# Designing an antibody Fv against a double-stranded RNA binding protein from Crocosphaera watsonii

Target sequence: MDNPVGDVMNLIKKYRLKKPDFQFKKNQGKWQCTCVITLEDTQLRETALGQTKKEVKTQTARAILPILKEHLQSS

Starting Fv, with the heavy chain (HC) and light chain (LC) each numbered sequentially: VH: QVELVQSGAEVKKPGESLKISCKGSGYTNGDHWIGWVRQAPGKGLEWMGIIFLENSFTRYSPSFQGQVTISADKSISTAYLQWSSLKASDTAMYYCATFRVRTGRFDYWGQGTLVTVSS VL: DIALTQPASVSGSPGQSITISCTGTSSDVGDLNYVSWYQQHPGKAPKLMIYDVSKRPSGVSNRFSGSKSGNTASLTISGLQAEDEADYYCSSLASNNRGAVFGGGTKLTVL

The two are predicted to dock like this:
């Protein structure tokens, strides 16, 4: 079982980054989550829609995790 | 040292299924995006979609959403492009390439897989 | 629809310089901070020539340079050689950070 939220938080801790900002709102009967990770030189942002807050947080973390990894590799 | 090797050319009939592959080497882990790009005969390049090998997270171009399936097997560093029912209009060269999602660039390209779909 | 517009063809004589333009024409294209250029010879895979507007990968001749002004990116090839005859594609990061957009391609003929 994957744990994308945990994986993101592990990278945040390992690289001493600012905490991710997970923002939620309800849009046309669905939940929306936007994750923003603020880095020294840029901002990473991903959004997902789903039926529950937990689902959308997980999906948003799954989307941003590869992007965060690429950024950390290129630094 | 990154190298992408694609499966061989295919000649198919309309309605048949097909799965082509893109095997990478020179990586140290699965933390890589692979993108698929179509080029119809005599036409330009079209981005189809991307997959992150480690967790199989995918994004499709709106033009190709629902028309193909992109998948991966991270244990053998391989991405796949798959059709459940081919059409003559699927005749094209298909490239895989390493992709950088932050900047939208393709660094290393496979040699291409020619797919010909005809009666 | 193609969101990046390139001329269909350009031509030049050996030793001269030519420029290929790439103009964003829709909301699918970002602000052109991440433009790449690819060279494709007939029957061959594309090859990355320029990334991030103006950077060259290792092994690419300094005869190839990139720039942008406003909503138009440019690839310039100086000291034109016969082997430069190929198709050239620009690409950009999509405006919503969800992939790439290719231009329609430019056929370069060396006269």
């Amino acid at each position: 079982m994957d744990n994308p939220v945990g994986d993101v938080m592990n990278l945040i801790k390992k690289y001493r980054l600012k905490k991710p900002d997970f923002q939620f709102k309800k849009n046309q009967g669905k939940w929306q989550c936007t994750c923003v990770i603020t880095l020294e030189d840029t901002q990473l942002r991903e959004t997902a829609l789903g039926q529950t807050k937990k689902e959308v947080k997980t999906q948003t973390a799954r989307a941003i995790l590869p992007i965060l990894k690429e950024h950390l590799q290129s630094s | 040292q990154v190298e992408l090797v694609q499966s061989g050319a295919e000649v198919k009939k309309p309605g048949e299924s097909l799965k082509i592959s893109c095997k990478g080497s020179g990586y140290t882990n699965g933390d890589h995006w692979i993108g698929w790009v179509r080029q119809a005969p005599g036409k330009g390049l079209e981005w189809m979609g991307i997959i992150f090998l480690e967790n199989s997270f995918t994004r499709y171009s709106p033009s190709f959403q629902g028309q193909v399936t992109i998948s991966a097997d991270k244990s053998i560093s391989t991405a796949y492009l798959q059709w459940s029912s081919l059409k003559a209009s699927d005749t094209a060269m298909y490239y895989c390439a390493t992709f950088r999602v932050r900047t939208g660039r393709f660094d290393y390209w496979g040699q291409g897989t020619l797919v010909t779909v005809s009666s | 629809d193609i969101a990046l517009t390139q001329p269909a063809s350009v031509s030049g004589s050996p030793g001269q310089s030519i420029t290929i333009s790439c103009t964003g024409t829709s909301s699918d294209v970002g602000d052109l901070n991440y433009v790449s250029w690819y060279q494709q010879h007939p029957g061959k895979a594309p090859k990355l020539m320029i990334y991030d507007v103006s950077k060259r990968p290792s092994g690419v001749s300094n005869r190839f340079s990139g720039s942008k002004s406003g909503n138009t990116a440019s690839l310039t090839i100086s000291g034109l050689q016969a082997e430069d005859e190929a198709d050239y594609y620009c690409s950009s990061l999509a405006s919503n950070n969800r992939g790439a957009v290719f231009g329609g391609g430019t056929k370069l003929t060396v006269l």

All structures and outcomes below were computed, and none was confirmed by experiment.

## The HC loops and the target's helical face

HC R102P, in CDR-H3, was predicted to bind the target worse than the starting Fv. The arginine had rested against target L44, I67 and E70, with its backbone hydrogen-bonded to E70. The proline design could not be placed reliably on the target. Proline lacks an amide hydrogen and restricts the backbone, so it may have disrupted that bond or the shape of the loop.

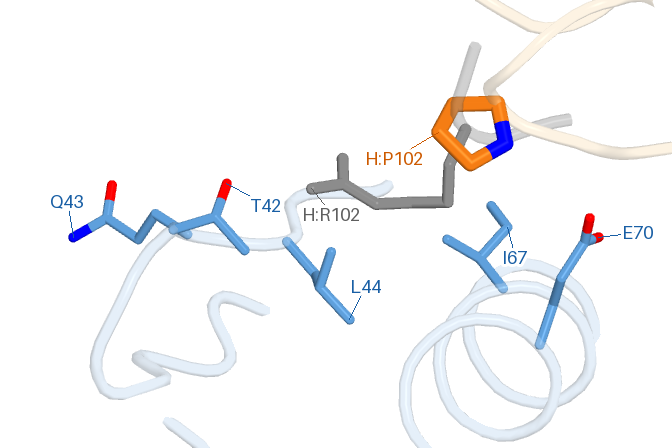
HC R102P, with the old side chain in gray, the new one in orange, and target residues including L44, I67 and E70 in blue. The close-ups each come from a single predicted structure, whose polar contacts are dashed; the discussion ignores those that don't recur across predictions.

HC F57V, compared with the starting Fv, was predicted to enhance affinity, and this design became the incumbent. Like the phenylalanine, the valine at this CDR-H2 position lay against target R62 and A63, while elsewhere HC R102 lost touch with target I67. A compact hydrophobic group may have fitted the helix more comfortably than a ring, though the contacts alone did not explain the gain.

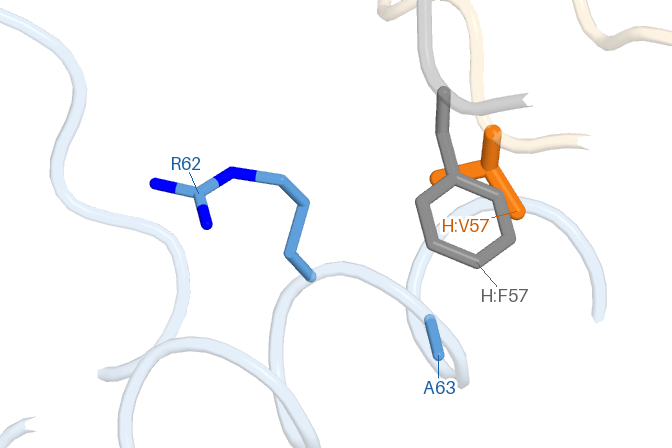
HC F57V beside target R62 and A63.

The HC F52V/F99G mutations sharply decreased predicted affinity and were dropped. HC F52 in CDR-H2 had covered target P66, whereas HC F99 in CDR-H3 had only grazed target E70. No dependable binding arrangement emerged for the new design. Losing the ring over P66 was a plausible cause, but this design could not separate the two mutations.

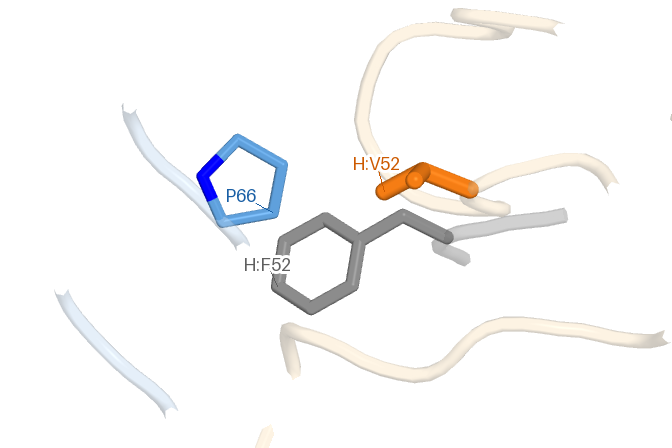
HC F52V beside target P66.

Against HC V57T/V101P, the incumbent was expected to remain by far the better binder. HC V57 had contacted target R62 and A63, and HC V101 had leaned on target I67 while bonding to E70 through its backbone. With both replaced, the position of the Fv became uncertain. Threonine added a hydroxyl at a packing site and proline constrained CDR-H3, and either could have been responsible.

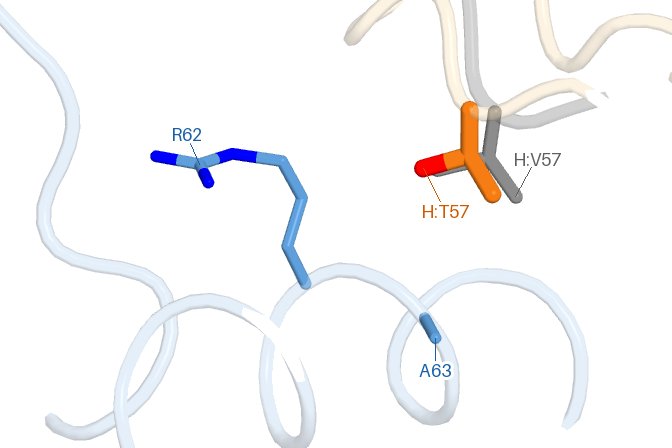
HC V57T beside target R62 and A63.

Modelled in complex with the target, HC D31G seemed a weaker binder than the incumbent. The CDR-H1 aspartate had lain against target K69 and formed a salt bridge with it, while glycine made no lasting contact. HC E54 paired with K69 instead, and HC R102 gained packing against target L44 and I67, but these apparently did not make up for the aspartate.

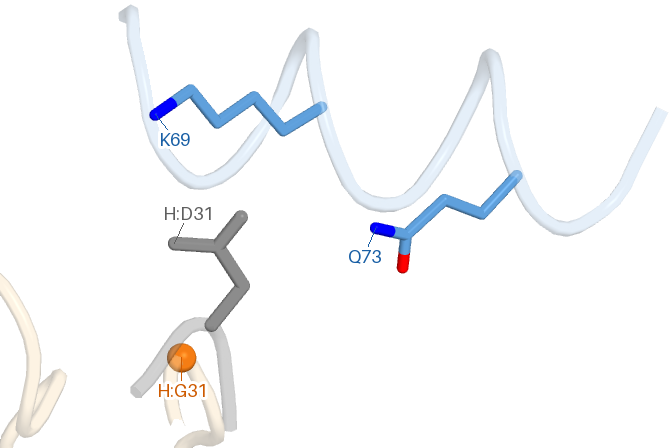
HC D31G beside target K69 and Q73.

As for HC R100H, it was predicted to bind worse than the incumbent. Arginine and histidine alike only brushed target E70 from this CDR-H3 position, so the contacts offered no explanation. Histidine is mostly uncharged at neutral pH, and a longer-range attraction to the glutamate may have been lost.

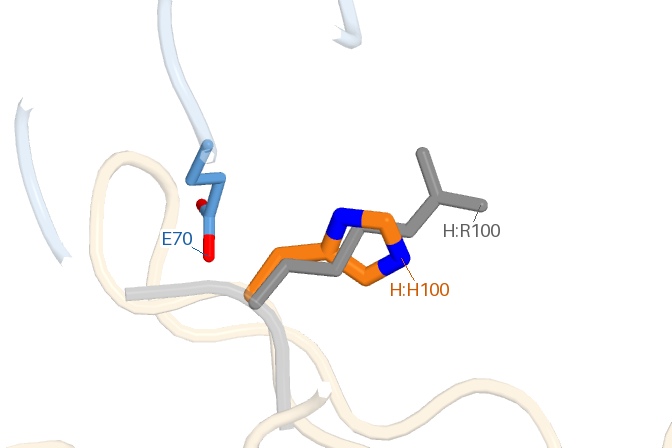
HC R100H beside target E70.

HC F52S, compared with the incumbent, was predicted to reduce affinity greatly. The phenylalanine had sat on target P66, and with serine there was no trustworthy model of the complex. Aromatic faces stack well against proline rings, and a small polar side chain probably could not supply such a surface.

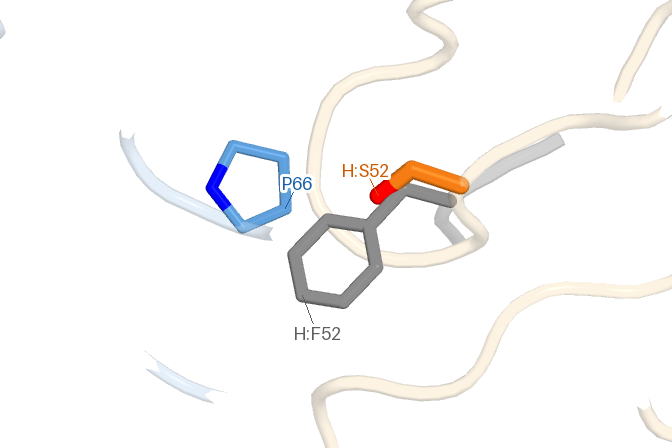
HC F52S beside target P66.

The HC W33Y/F52D mutations steeply decreased computed affinity. HC W33 in CDR-H1 and HC F52 had both pressed on target P66, and the new design found no convincing fit. Tyrosine offered a smaller ring system, and aspartate put a charge next to a nonpolar surface. Because they came together, the cost of changing the tryptophan alone remained unknown.

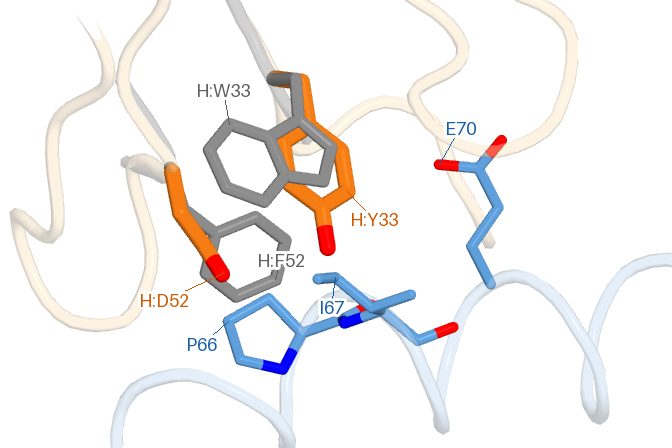
HC W33Y/F52D, laid onto the earlier design's pose, beside target P66, I67 and E70.

## The target's strand at E46 and the neighbouring helix

Set against HC R59Q/LC R98N, the incumbent was expected to be the better binder. The arginines, in CDR-H2 and CDR-L3 respectively, had each formed a salt bridge with target E46. Their neutral replacements still reached the glutamate, but through hydrogen bonds. This suggested that positive charge near E46 was useful, without showing which chain's charge mattered more.

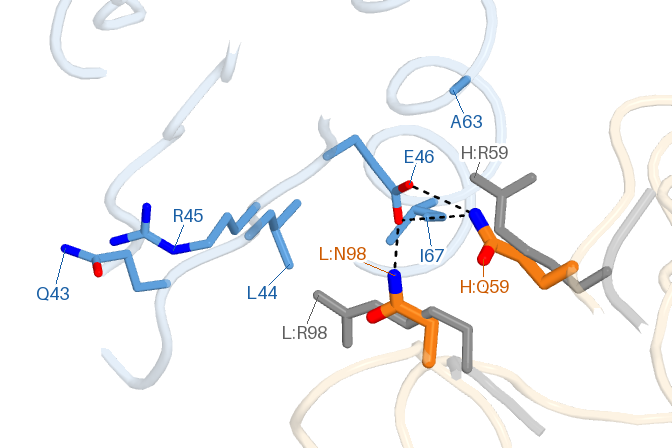
HC R59Q/LC R98N among target residues including L44, E46, A63 and I67.

Modelled with the target, HC F52N appeared a much weaker binder. Asparagine still touched target P66 as the phenylalanine had, although LC R98 lost its contact with target I67. Merely reaching P66 was apparently insufficient, perhaps because a polar amide was a poor substitute for a broad aromatic face.

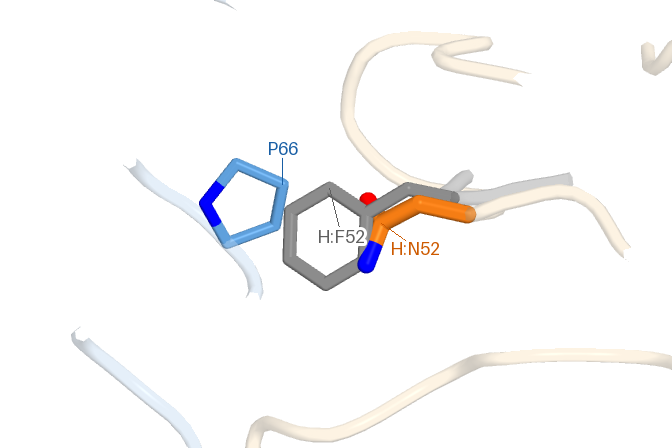
HC F52N beside target P66.

The prediction for HC R102N was that it bound the target better, and it joined HC F57V in the new incumbent. The arginine had been lying against target E70 and H71. Asparagine gave up H71, kept both the packing and the backbone hydrogen bond with E70, and added a hydrogen bond to the backbone of target I67. The short amide may have anchored CDR-H3 more precisely than the long, flexible arginine.

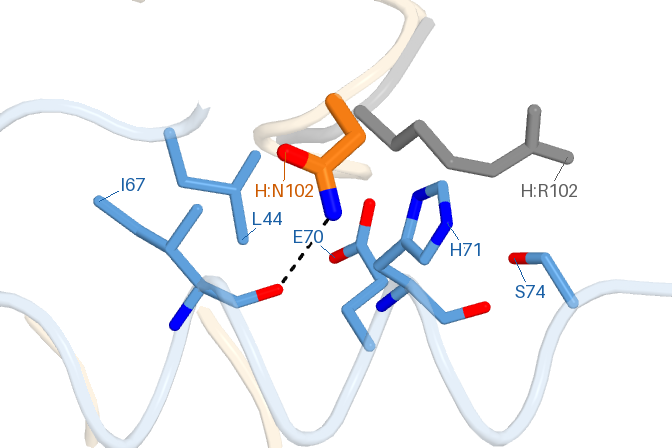
HC R102N among target residues including I67, E70 and H71.

HC N55M, compared with the incumbent, was predicted to leave affinity about the same and was not carried forward. The CDR-H2 asparagine had hydrogen-bonded to the backbone of target R62. Methionine bonded to R62 through its own backbone and spread across target R62, L65 and P66, but HC V57 lost contact with target A63. The gains and losses may have cancelled out.

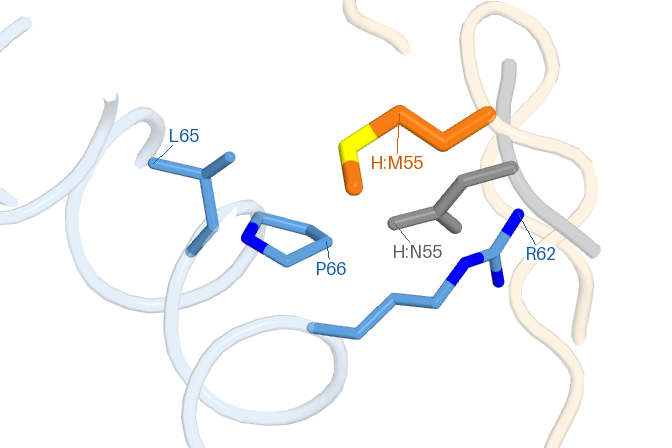
HC N55M beside target R62, L65 and P66.

The LC L32F/R98Y mutations decreased predicted affinity. At LC position 32 in CDR-L1, neither residue engaged the target consistently. LC Y98 kept the arginine's contact with target I67 and lay against target E46, but could not form the salt bridge. Lost charge was a likely explanation, although an indirect effect of LC L32F could not be excluded.

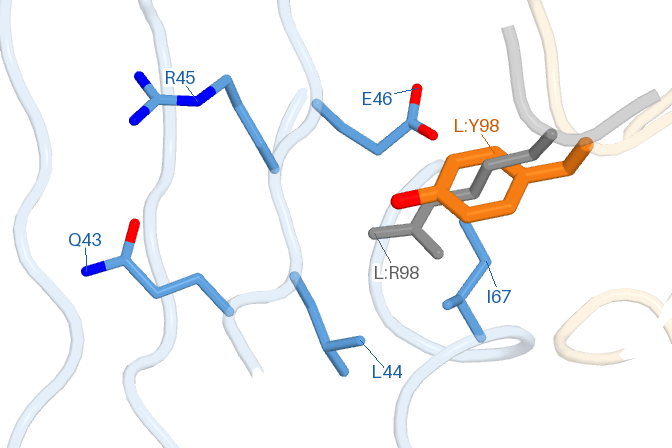
LC R98Y among target residues including L44, E46 and I67.

## The HC loops around target P66, E70 and E46

With HC F52L as the challenger, the incumbent was expected to stay well ahead as a binder. Phenylalanine had rested on target P66, whereas the leucine design gave no reliable bound structure. Since leucine is also hydrophobic, the result suggested that this site needed the size or flatness of the ring as well as its nonpolar character.

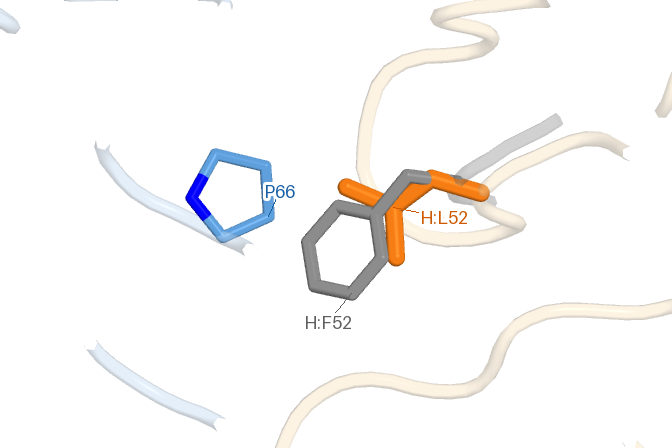
HC F52L beside target P66.

In the modelled complex, HC N102H seemed a far weaker binder than the incumbent. Histidine retained the backbone bond and packing with target E70, added hydrogen bonds to target E70 and S74, and touched H71. However, it lacked the asparagine's bond to the backbone of target I67. Arginine had lacked it too, which suggested that this particular bond, or the compact side chain making it, was worth more than contacts farther along the target.

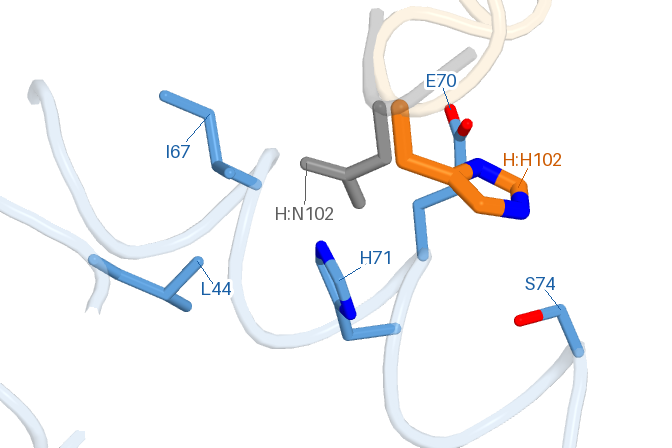
HC N102H among target residues including I67, E70, H71 and S74.

As for HC V57Y, it was computed to bind worse than the incumbent. Valine had contacted target R62 and A63, but tyrosine kept only A63. Together with the earlier comparison against phenylalanine, this suggested that an aromatic ring was too bulky to sit well here.

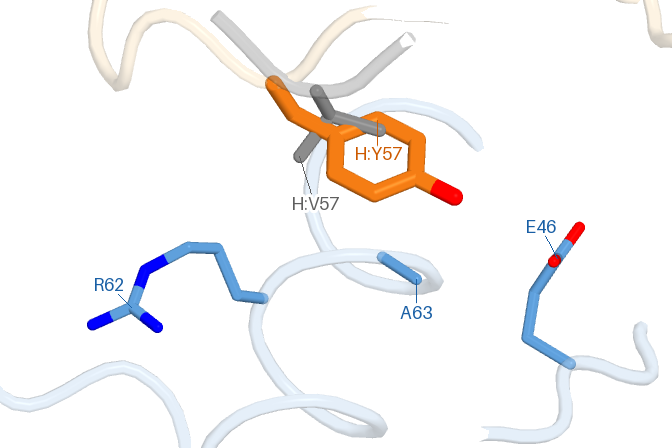
HC V57Y beside target E46, R62 and A63.

HC G30N/R59K, compared with the incumbent, was predicted to enhance affinity, and both mutations were kept. HC position 30 in CDR-H1 made no persistent target contact before or after, and HC K59 preserved the arginine's salt bridge with target E46. The contacts therefore did not explain the gain. Replacing glycine may have steadied the loop, or lysine may have suited the space better, but neither was tested alone.

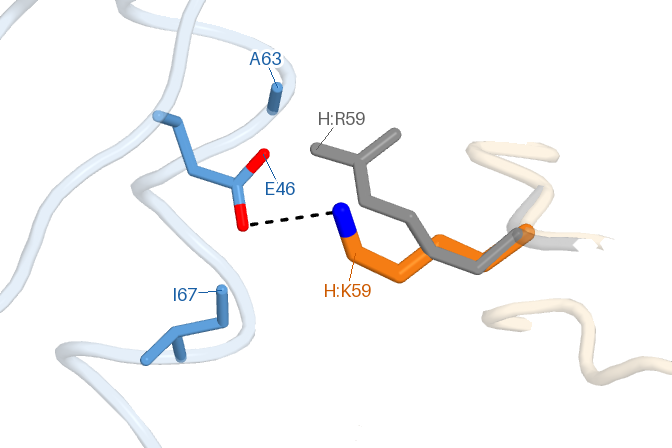
HC R59K beside target E46, A63 and I67.

## The whole interface

The best design overall carried HC G30N/F57V/R59K/R102N with an unchanged LC. It was predicted to bind far better than the starting Fv, and its interface was modelled with confidence.

Final sequence: VH: QVELVQSGAEVKKPGESLKISCKGSGYTNNDHWIGWVRQAPGKGLEWMGIIFLENSVTKYSPSFQGQVTISADKSISTAYLQWSSLKASDTAMYYCATFRVNTGRFDYWGQGTLVTVSS VL: DIALTQPASVSGSPGQSITISCTGTSSDVGDLNYVSWYQQHPGKAPKLMIYDVSKRPSGVSNRFSGSKSGNTASLTISGLQAEDEADYYCSSLASNNRGAVFGGGTKLTVL

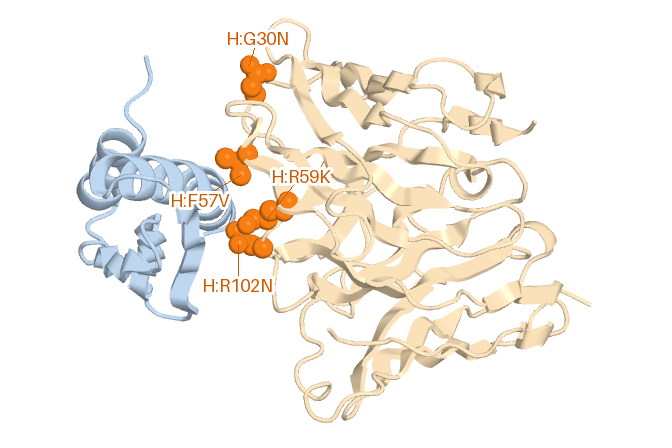
The whole final complex, with the target in pale blue, the Fv in pale orange, and side chains that differ from the start as orange spheres.

The predictions favored aromatic packing on target P66, supplied by HC F52 alongside HC W33. Nearby, they preferred a compact valine at HC 57 against target R62 and A63, while HC 55 tolerated either asparagine or methionine. In CDR-H3, the favored arrangement had HC V101 against target I67, HC N102 bonded to the I67 backbone, and the backbones of both HC residues bonded to target E70.

They also favored complementary charges: HC D31 at target K69, HC R100 near target E70, and a basic residue at HC 59 for target E46. Designs that kept LC R98 fared better too, though it was only changed alongside other mutations, and in the final model it lay on target I67 without the E46 salt bridge.

The predictions argued against serine, asparagine or leucine at HC 52, aromatic rings at HC 57, proline or histidine at HC 102, and neutral replacements for the charged residues facing target K69, E70 and E46.